The target is uL10, a protein of the large ribosomal subunit, here from the Terrabacteria group of bacteria.

Target sequence: MKSSILEQKQSQVAALVERINSAKTIVAFDYLGLSVAAFTKLRNELRKEGCDVAVFKNNIARRAVTDLGMESLAEALVGGKALAFGYTDVIAPARVVYTFAKDNPKVKMSVGIIEGKAATAEEITALATLPSYETLLTQLAAGLLMPLRELAIGLNMISSEQEAA

The starting design is an 86-residue minibinder: DNLEELRRRRRRLERRIIRLFREIIRGLRRLIELMIMGKEGSISSTELIMRLQELRIELTRAIREFIRVLREIREEEREEERRRNQ

Backbone model:
């Protein structure tokens, strides 16, 4: 006969593993001492970017990352940690938490997972300083015609100068 | 001599511009492939967009320089023609 407590822990671990596998990026961060109002604000900011945040018991989170072969993360998942999940944009959860931490010193970014690979706090911070994926794509799209426009304008100016001469 | 240096520079810029256009086209094809594979928002597509933005900026800069060199060549050709007609 299996213990009911063991079945509950296995179900929670399995659910977290599935959630981690569905996310592009996961960021762990310290939140201890953060007010309920401030945490709710962070959750809302994350939701605007196609992300979410949840708190998990450390033993569940540590077991989930160990089952995924990322045992190095388990060492960092101690104390009051929350997990931000990014589902659509690899940058978004890191960027939102990083920006929020500027105004909320109780929030400190820690380790994370980038597309199934363990990531250090330094790697997550480097990702967090990039513009969002949507912004990067918009900047590229807006700029793609510039070289063609420059060429057309420049050649037309030279052609007009030749005719006037 | 100055005119030949400008013409050599023009040819170098032409080759650079063509190379940059080819690199951008190849990168855009790869980006489209990543989007078809459902990999938009991935680290791979992010890095590719950043690389494409660098290439686009370098191409714009190369084109501006190319136009400047073309205008300088034309000015030198006019100056040489004036000297020969005196």
């Amino acid at each position: 006969m299996k213990s009911s407590i063991l079945e509950q822990k296995q179900s929670q671990v399995a659910a977290l593993v599935e959630r981690i596998n569905s996310a592009k990026t996961i960021v762990a961060f310290d939140y201890l001492g953060l007010s309920v109002a401030a945490f709710t604000k962070l959750r809302n900011e994350l939701r605007k970017e196609g992300c979410d945040v949840a708190v998990f018991k450390n033993n569940i989170a540590r077991r989930a990352v160990t089952d995924l072969g990322m045992e190095s993360l388990a060492e960092a998942l101690v104390g009051g940690k929350a997990l931000a999940f990014g589902y659509t944009d690899v940058i978004a959860p890191a960027r939102v938490v990083y920006t929020f931490a500027k105004d909320n010193p109780k929030v400190k970014m820690s380790v994370g997972i980038i597309e199934g690979k363990a990531a250090t706090a330094e790697e997550i911070t480097a990702l967090a300083t990039l513009p969002s994926y949507e912004t990067l794509l918009t900047q590229l799209a807006a700029g793609l015609l510039m070289p063609l426009r420059e060429l057309a304008i420049g050649l037309n100016m030279i052609s007009s100068e030749q005719e006037a001469a | 001599d100055n005119l030949e240096e400008l013409r050599r520079r023009r040819r170098r810029l032409e080759r650079r511009i063509i190379r940059l256009f080819r690199e951008i086209i190849r990168g855009l094809r790869r980006l489209i492939e990543l989007m078809i594979m459902g990999k938009e928002g991935s680290i791979s597509s992010t890095e590719l967009i950043m690389r494409l933005q660098e290439l686009r900026i370098e191409l714009t800069r190369a084109i501006r320089e190319f136009i400047r060199v073309l205008r300088e060549i034309r000015e030198e050709e006019r100056e040489e023609e004036r000297r020969r007609n005196q």

The site runs along a largely nonpolar helical stretch of the target, from Tyr133 to Gln162, with a patch around Val90 and Glu115 at one end. The binder lays its second helix along it, supported by its first helix and the connecting loop. Every structure and binding outcome described here is computed, not measured. Each variant carries swaps in the binder and is compared with the incumbent, the best design so far.

## Variant 1

Changing methionine 35 to tyrosine, glycine 41 to tryptophan and isoleucine 67 to threonine is predicted to weaken binding greatly. In the incumbent, Met35 touches target Leu137, Ile67 meets target Gly154 and Leu155, and the loop's Gly41 makes a backbone hydrogen bond with target Val90. The variant has no reliable docked structure, but tryptophan may crowd the loop.

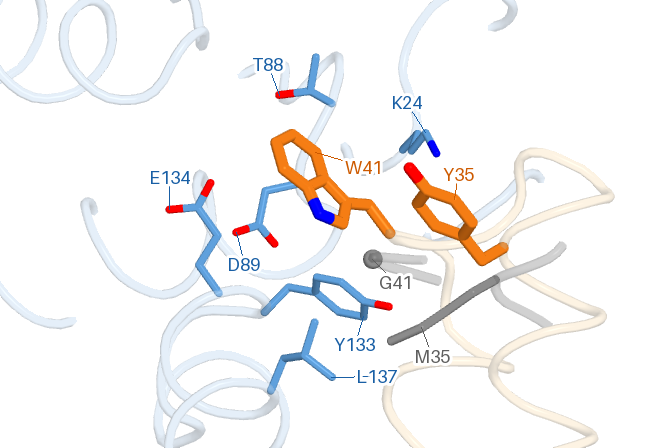
Glycine 41 to tryptophan and methionine 35 to tyrosine near target Asp89, Tyr133 and Leu137, with old side chains gray, new ones orange and target residues blue. In every panel, a dashed line is a polar contact in that particular model; the text counts only contacts that most of the models share.

## Variant 2

With isoleucine 49 to glutamate, leucine 59 to isoleucine and arginine 71 to tyrosine, the design is strongly disfavored by the calculation and cannot be placed confidently. Ile49 normally nestles among target Tyr133, Leu136, Leu137 and Leu140, where burying a charge is probably costly. Leu59's contact with target Pro147 is also at stake, and tyrosine cannot replace Arg71's salt bridge to target Glu161.

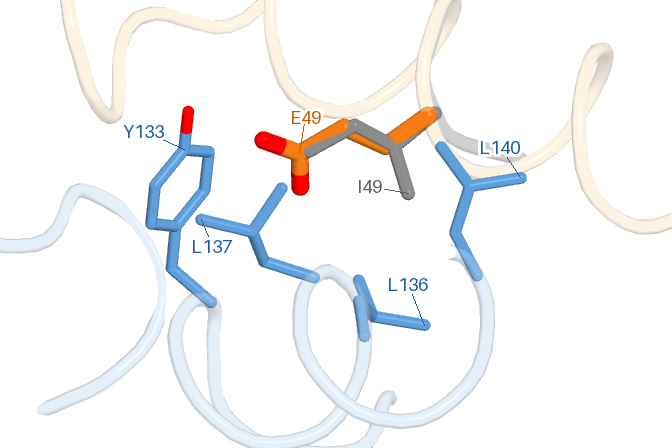
Isoleucine 49 to glutamate, overlaid on the incumbent's pose, among target Tyr133, Leu136, Leu137 and Leu140.

## Variant 3

Swapping arginine 78 to isoleucine leaves predicted binding about the same, so the incumbent stays. Arg78 only grazes target Ala165, and isoleucine finds no lasting partner. The binder's Arg74 loses a hydrogen bond to target Ile158 at no apparent cost.

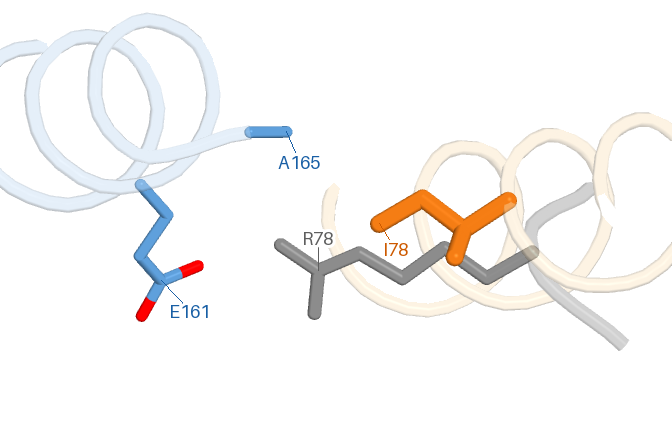
Arginine 78 to isoleucine beside target Glu161 and Ala165.

## Variant 4

Glycine 41 to methionine, isoleucine 49 to lysine and arginine 74 to asparagine give a variant predicted to bind far more weakly. No dependable complex emerges. Lysine would bring a charge into Ile49's nonpolar pocket, methionine adds bulk to the loop, and asparagine cannot keep Arg74's salt bridge to target Glu161.

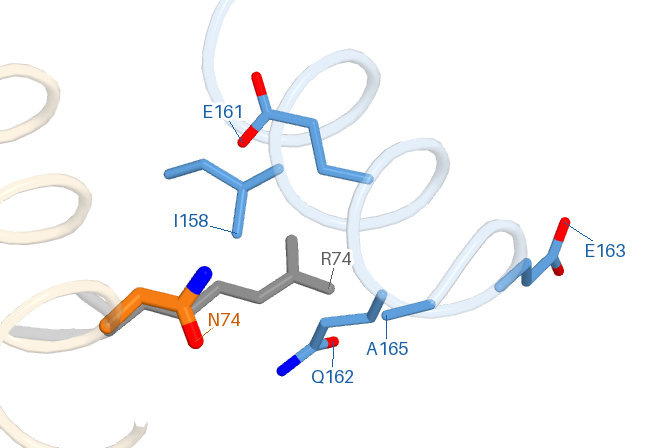
Arginine 74 to asparagine, overlaid on the incumbent's pose, near target Ile158, Glu161 and Gln162.

## Variant 5

The combination of serine 45 to tyrosine, glutamine 53 to valine and arginine 64 to alanine is heavily disfavored by the calculation, and its placement is uncertain. Ser45 hydrogen-bonds to target Tyr133, where a large ring may not fit. The shorter side chains may also forfeit Gln53's contact with target Leu140 and Arg64's salt bridge to target Glu150.

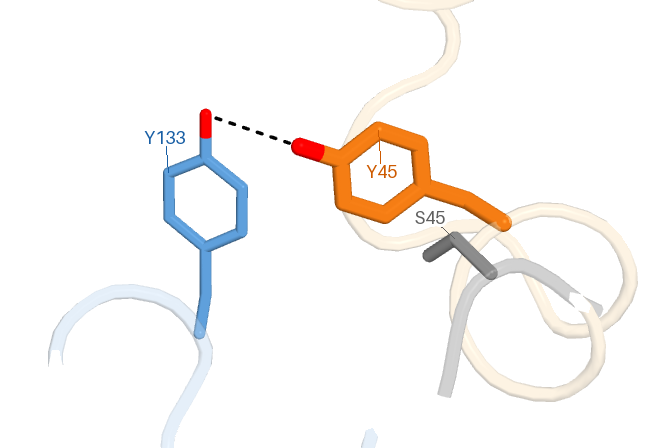
Serine 45 to tyrosine beside target Tyr133.

## Variant 6

A design with glutamate 40 to glutamine, methionine 50 to asparagine and arginine 64 to isoleucine is predicted to bind much more weakly, with no trustworthy binding mode. Glu40 rests against target Tyr133, and glutamine preserves its shape. Likelier causes are the polar asparagine facing target Leu130 and the missing charge opposite target Glu150.

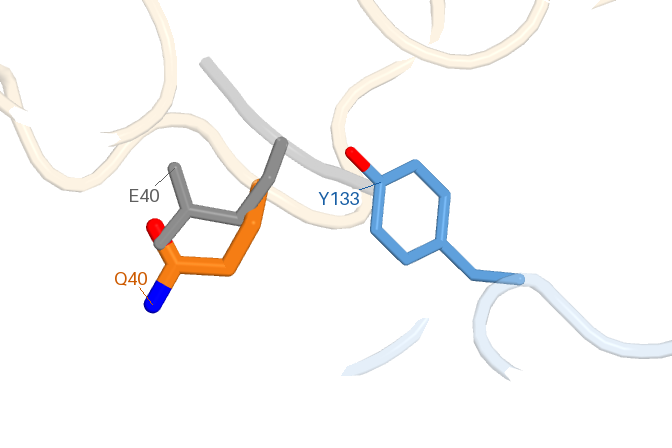
Glutamate 40 to glutamine beside target Tyr133.

## Variant 7

Arginine 56 to phenylalanine, arginine 64 to tyrosine and leucine 70 to tyrosine are together disfavored by the calculation. Phe56 keeps target Gly143 and Leu144 but trades Pro147 for Leu140. Tyr64 touches target Glu150 without a salt bridge, while Tyr70 retains target Ile158. Despite gains elsewhere, contacts with target Leu137, Leu148 and Leu155 disappear, suggesting that the rings shift the binder.

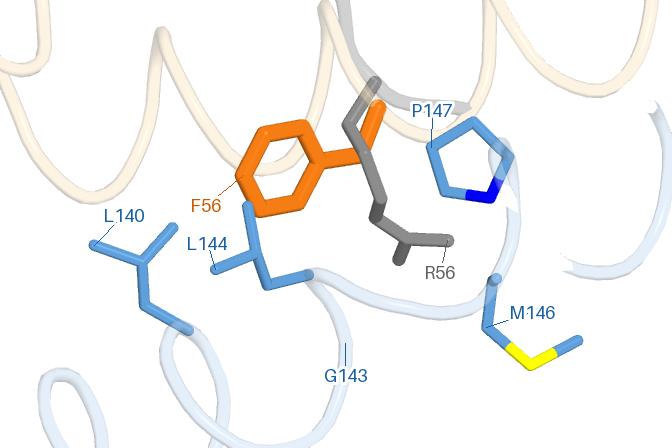
Arginine 56 to phenylalanine near target Leu140, Gly143, Leu144 and Pro147.

## Variant 8

The single swap of isoleucine 43 to methionine is predicted to bind more tightly and becomes the incumbent. At the start of the second helix, this residue keeps its contact with target Val90 and its backbone hydrogen bond to target Glu115. Its packing moves from Glu115 to target Leu127, which the longer, flexible side chain probably reaches more easily. The gain comes although Arg74 loses its salt bridge.

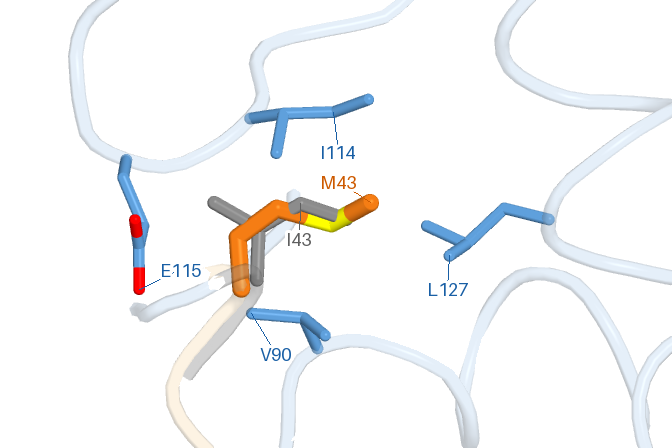
Isoleucine 43 to methionine among target Val90, Ile114, Glu115 and Leu127.

## Variant 9

Isoleucine 49 to phenylalanine, methionine 50 to alanine and arginine 74 to glutamate sharply weaken predicted binding, leaving no credible docking. Phenylalanine may be too broad for Ile49's pocket, and alanine too short to reach target Leu130. Glutamate also puts a negative charge near target Glu161.

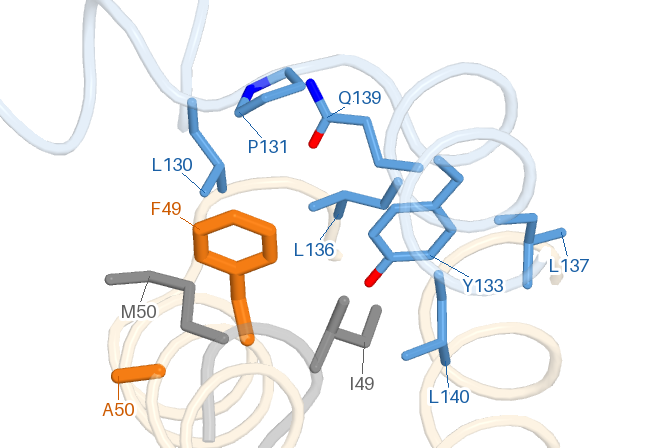
Isoleucine 49 to phenylalanine and methionine 50 to alanine near target Leu130, Tyr133, Leu136 and Leu140.

## Variant 10

With serine 42 to glutamine, isoleucine 67 to leucine and arginine 71 to lysine, the binder is predicted to bind more weakly. Ser42 hardly meets the target, whereas Gln42 hydrogen-bonds to target Thr88, Val90 and Glu115. However, its neighbors Glu40, Gly41 and Thr46 lose contacts. Leu67 exchanges target Ile158 for Leu151, and Lys71 merely brushes Ile158. New hydrogen bonds need not offset disturbed packing.

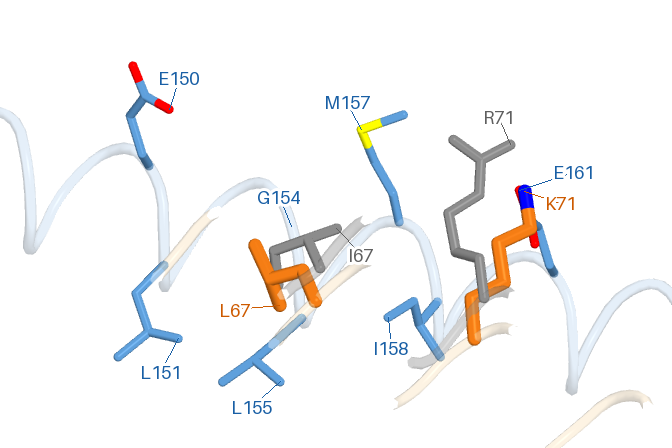
Isoleucine 67 to leucine and arginine 71 to lysine near target Leu151, Gly154, Ile158 and Glu161.

## Variant 11

Glutamate 40 to aspartate, methionine 50 to leucine and arginine 74 to leucine are favored by the calculation, and all are carried forward. Asp40 still meets target Tyr133. Leu50 keeps target Leu130 and adds Leu136, a plausible but unisolated source of the gain. Leu74 gives up a hydrogen bond and only skims the target, so arginine appears dispensable there.

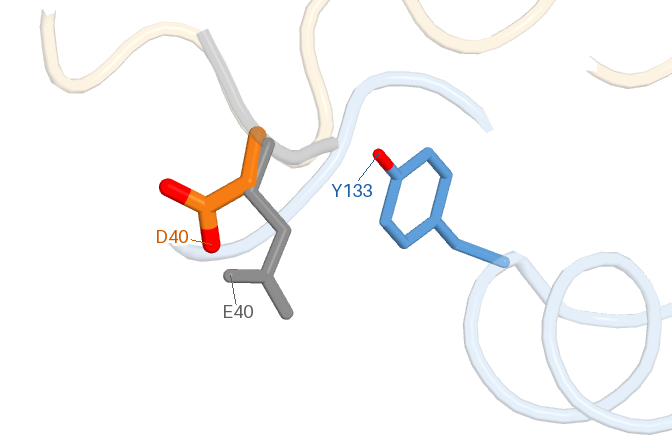
Glutamate 40 to aspartate beside target Tyr133.

## Variant 12

Swapping leucine 31 to arginine, leucine 50 to tryptophan and arginine 71 to leucine makes predicted binding far weaker and the complex poorly defined. Leu31, on the first helix, lies close to target Leu137 and Leu140, unwelcoming neighbors for a charge. Tryptophan may overfill the space by target Leu130, and Leu71 cannot form the salt bridge with target Glu161.

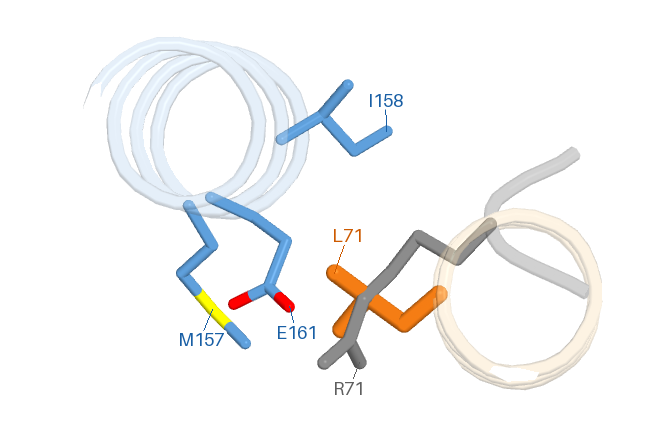
Arginine 71 to leucine near target Met157, Ile158 and Glu161.

## Variant 13

Threonine 46 to valine, leucine 55 to isoleucine and arginine 56 to asparagine yield a new incumbent, predicted to bind more tightly. Val46 offers target Ile91 a methyl group in place of a hydroxyl, while position 55 remains without a stable contact. Asn56 keeps target Leu144 and Pro147 and adds a hydrogen bond to the backbone of target Gly143. The swaps at 46 and 56 may both help, although two hydrogen bonds to target Tyr133 are lost.

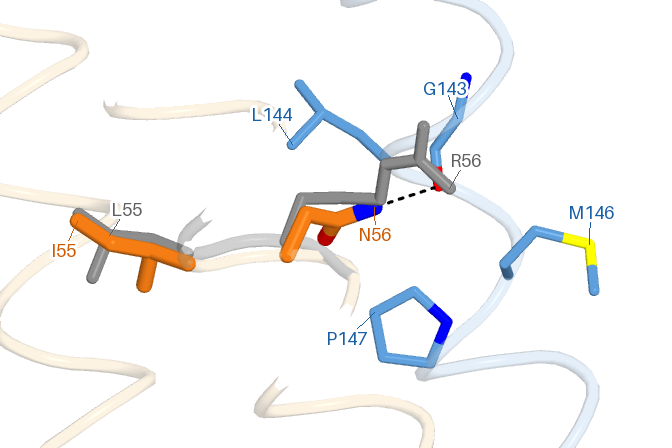
Arginine 56 to asparagine and leucine 55 to isoleucine near target Gly143, Leu144 and Pro147.

## Variant 14

Asparagine 2 to arginine, isoleucine 63 to valine and glutamate 81 to alanine make little difference to predicted binding and are not kept. Positions 2 and 81 do not engage the target. Val63 loses target Pro147 but holds Glu150 and Leu151, so a slightly smaller side chain seems tolerable.

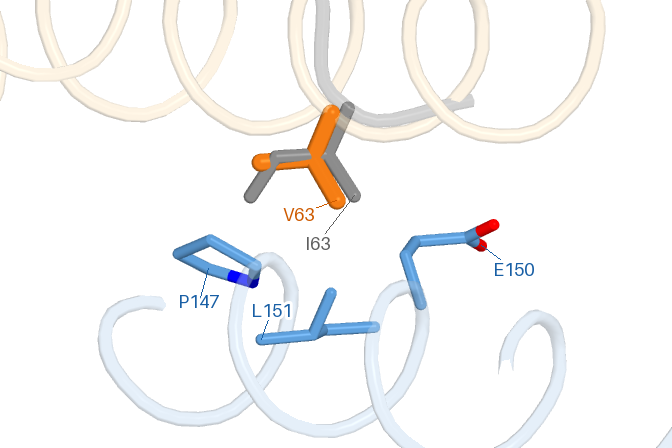
Isoleucine 63 to valine near target Pro147, Glu150 and Leu151.

## Variant 15

Serine 42 to tyrosine, isoleucine 67 to leucine and leucine 74 to threonine are strongly disfavored by the calculation. Tyr42 gains packing on target Val90 and Tyr133, but Met35, Asp40 and Gly41 lose contacts. Leu67 again abandons target Ile158, reaching Leu151 and Leu155 instead, and Thr74 touches target Gln162. As in variant 10, enlarging residue 42 may displace the loop.

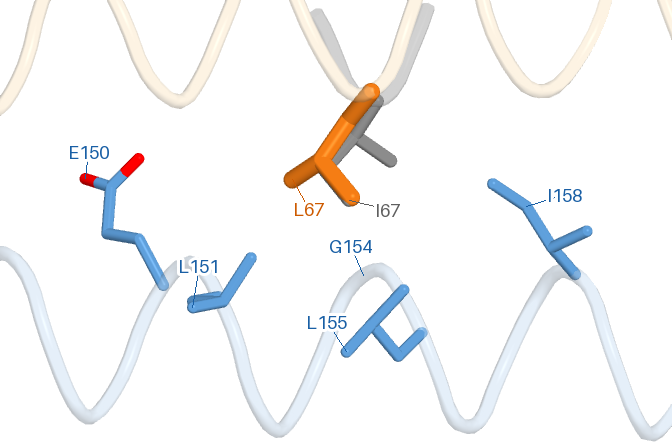
Isoleucine 67 to leucine near target Leu151, Gly154, Leu155 and Ile158.

## What the target wants

The best design is variant 13, which combines Asp40, Met43, Val46, Leu50, Ile55, Asn56 and Leu74. It is predicted to bind far more tightly than the start, with a confidently modelled interface.

Final sequence: DNLEELRRRRRRLERRIIRLFREIIRGLRRLIELMIMGKDGSMSSVELILRLQEINIELTRAIREFIRVLREILEEEREEERRRNQ

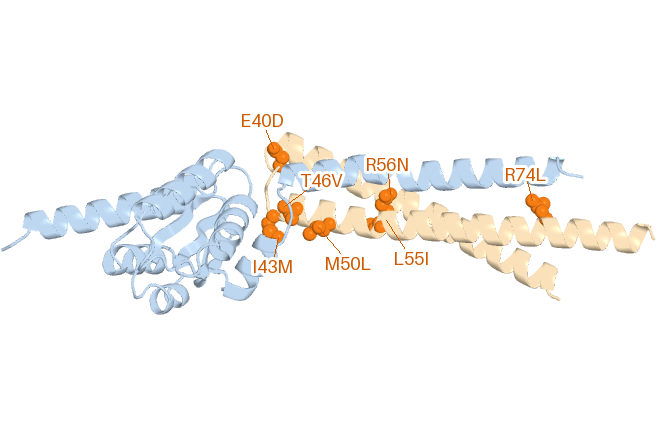
The final complex, with the target pale blue, the binder pale orange and side chains that differ from the start as orange spheres.

The predictions favor medium-sized nonpolar side chains along the binder's second helix. Met43, the only gain traced to a single swap, reaches target Val90, Ile114 and Leu127. Val46 meets target Ile91, Ile49 fills the pocket by target Tyr133 and Leu140, and Leu50 covers target Leu130. Leu59, Ile63, Ile67 and Leu70 continue the stripe from target Pro147 to Ile158.

The favored polar groups have specific partners: Gly41, Gln53 and Asn56 hydrogen-bond to the target's backbone, while Arg64 and Arg71 pair with target Glu150 and Glu161.

The calculations argue against charge or a ring at 49, very small, polar or bulky residues at 50, larger residues at 41 and 42, and replacing Ile67, Arg64 or Arg71. Each of these warnings is an inference from variants that carried several swaps at once.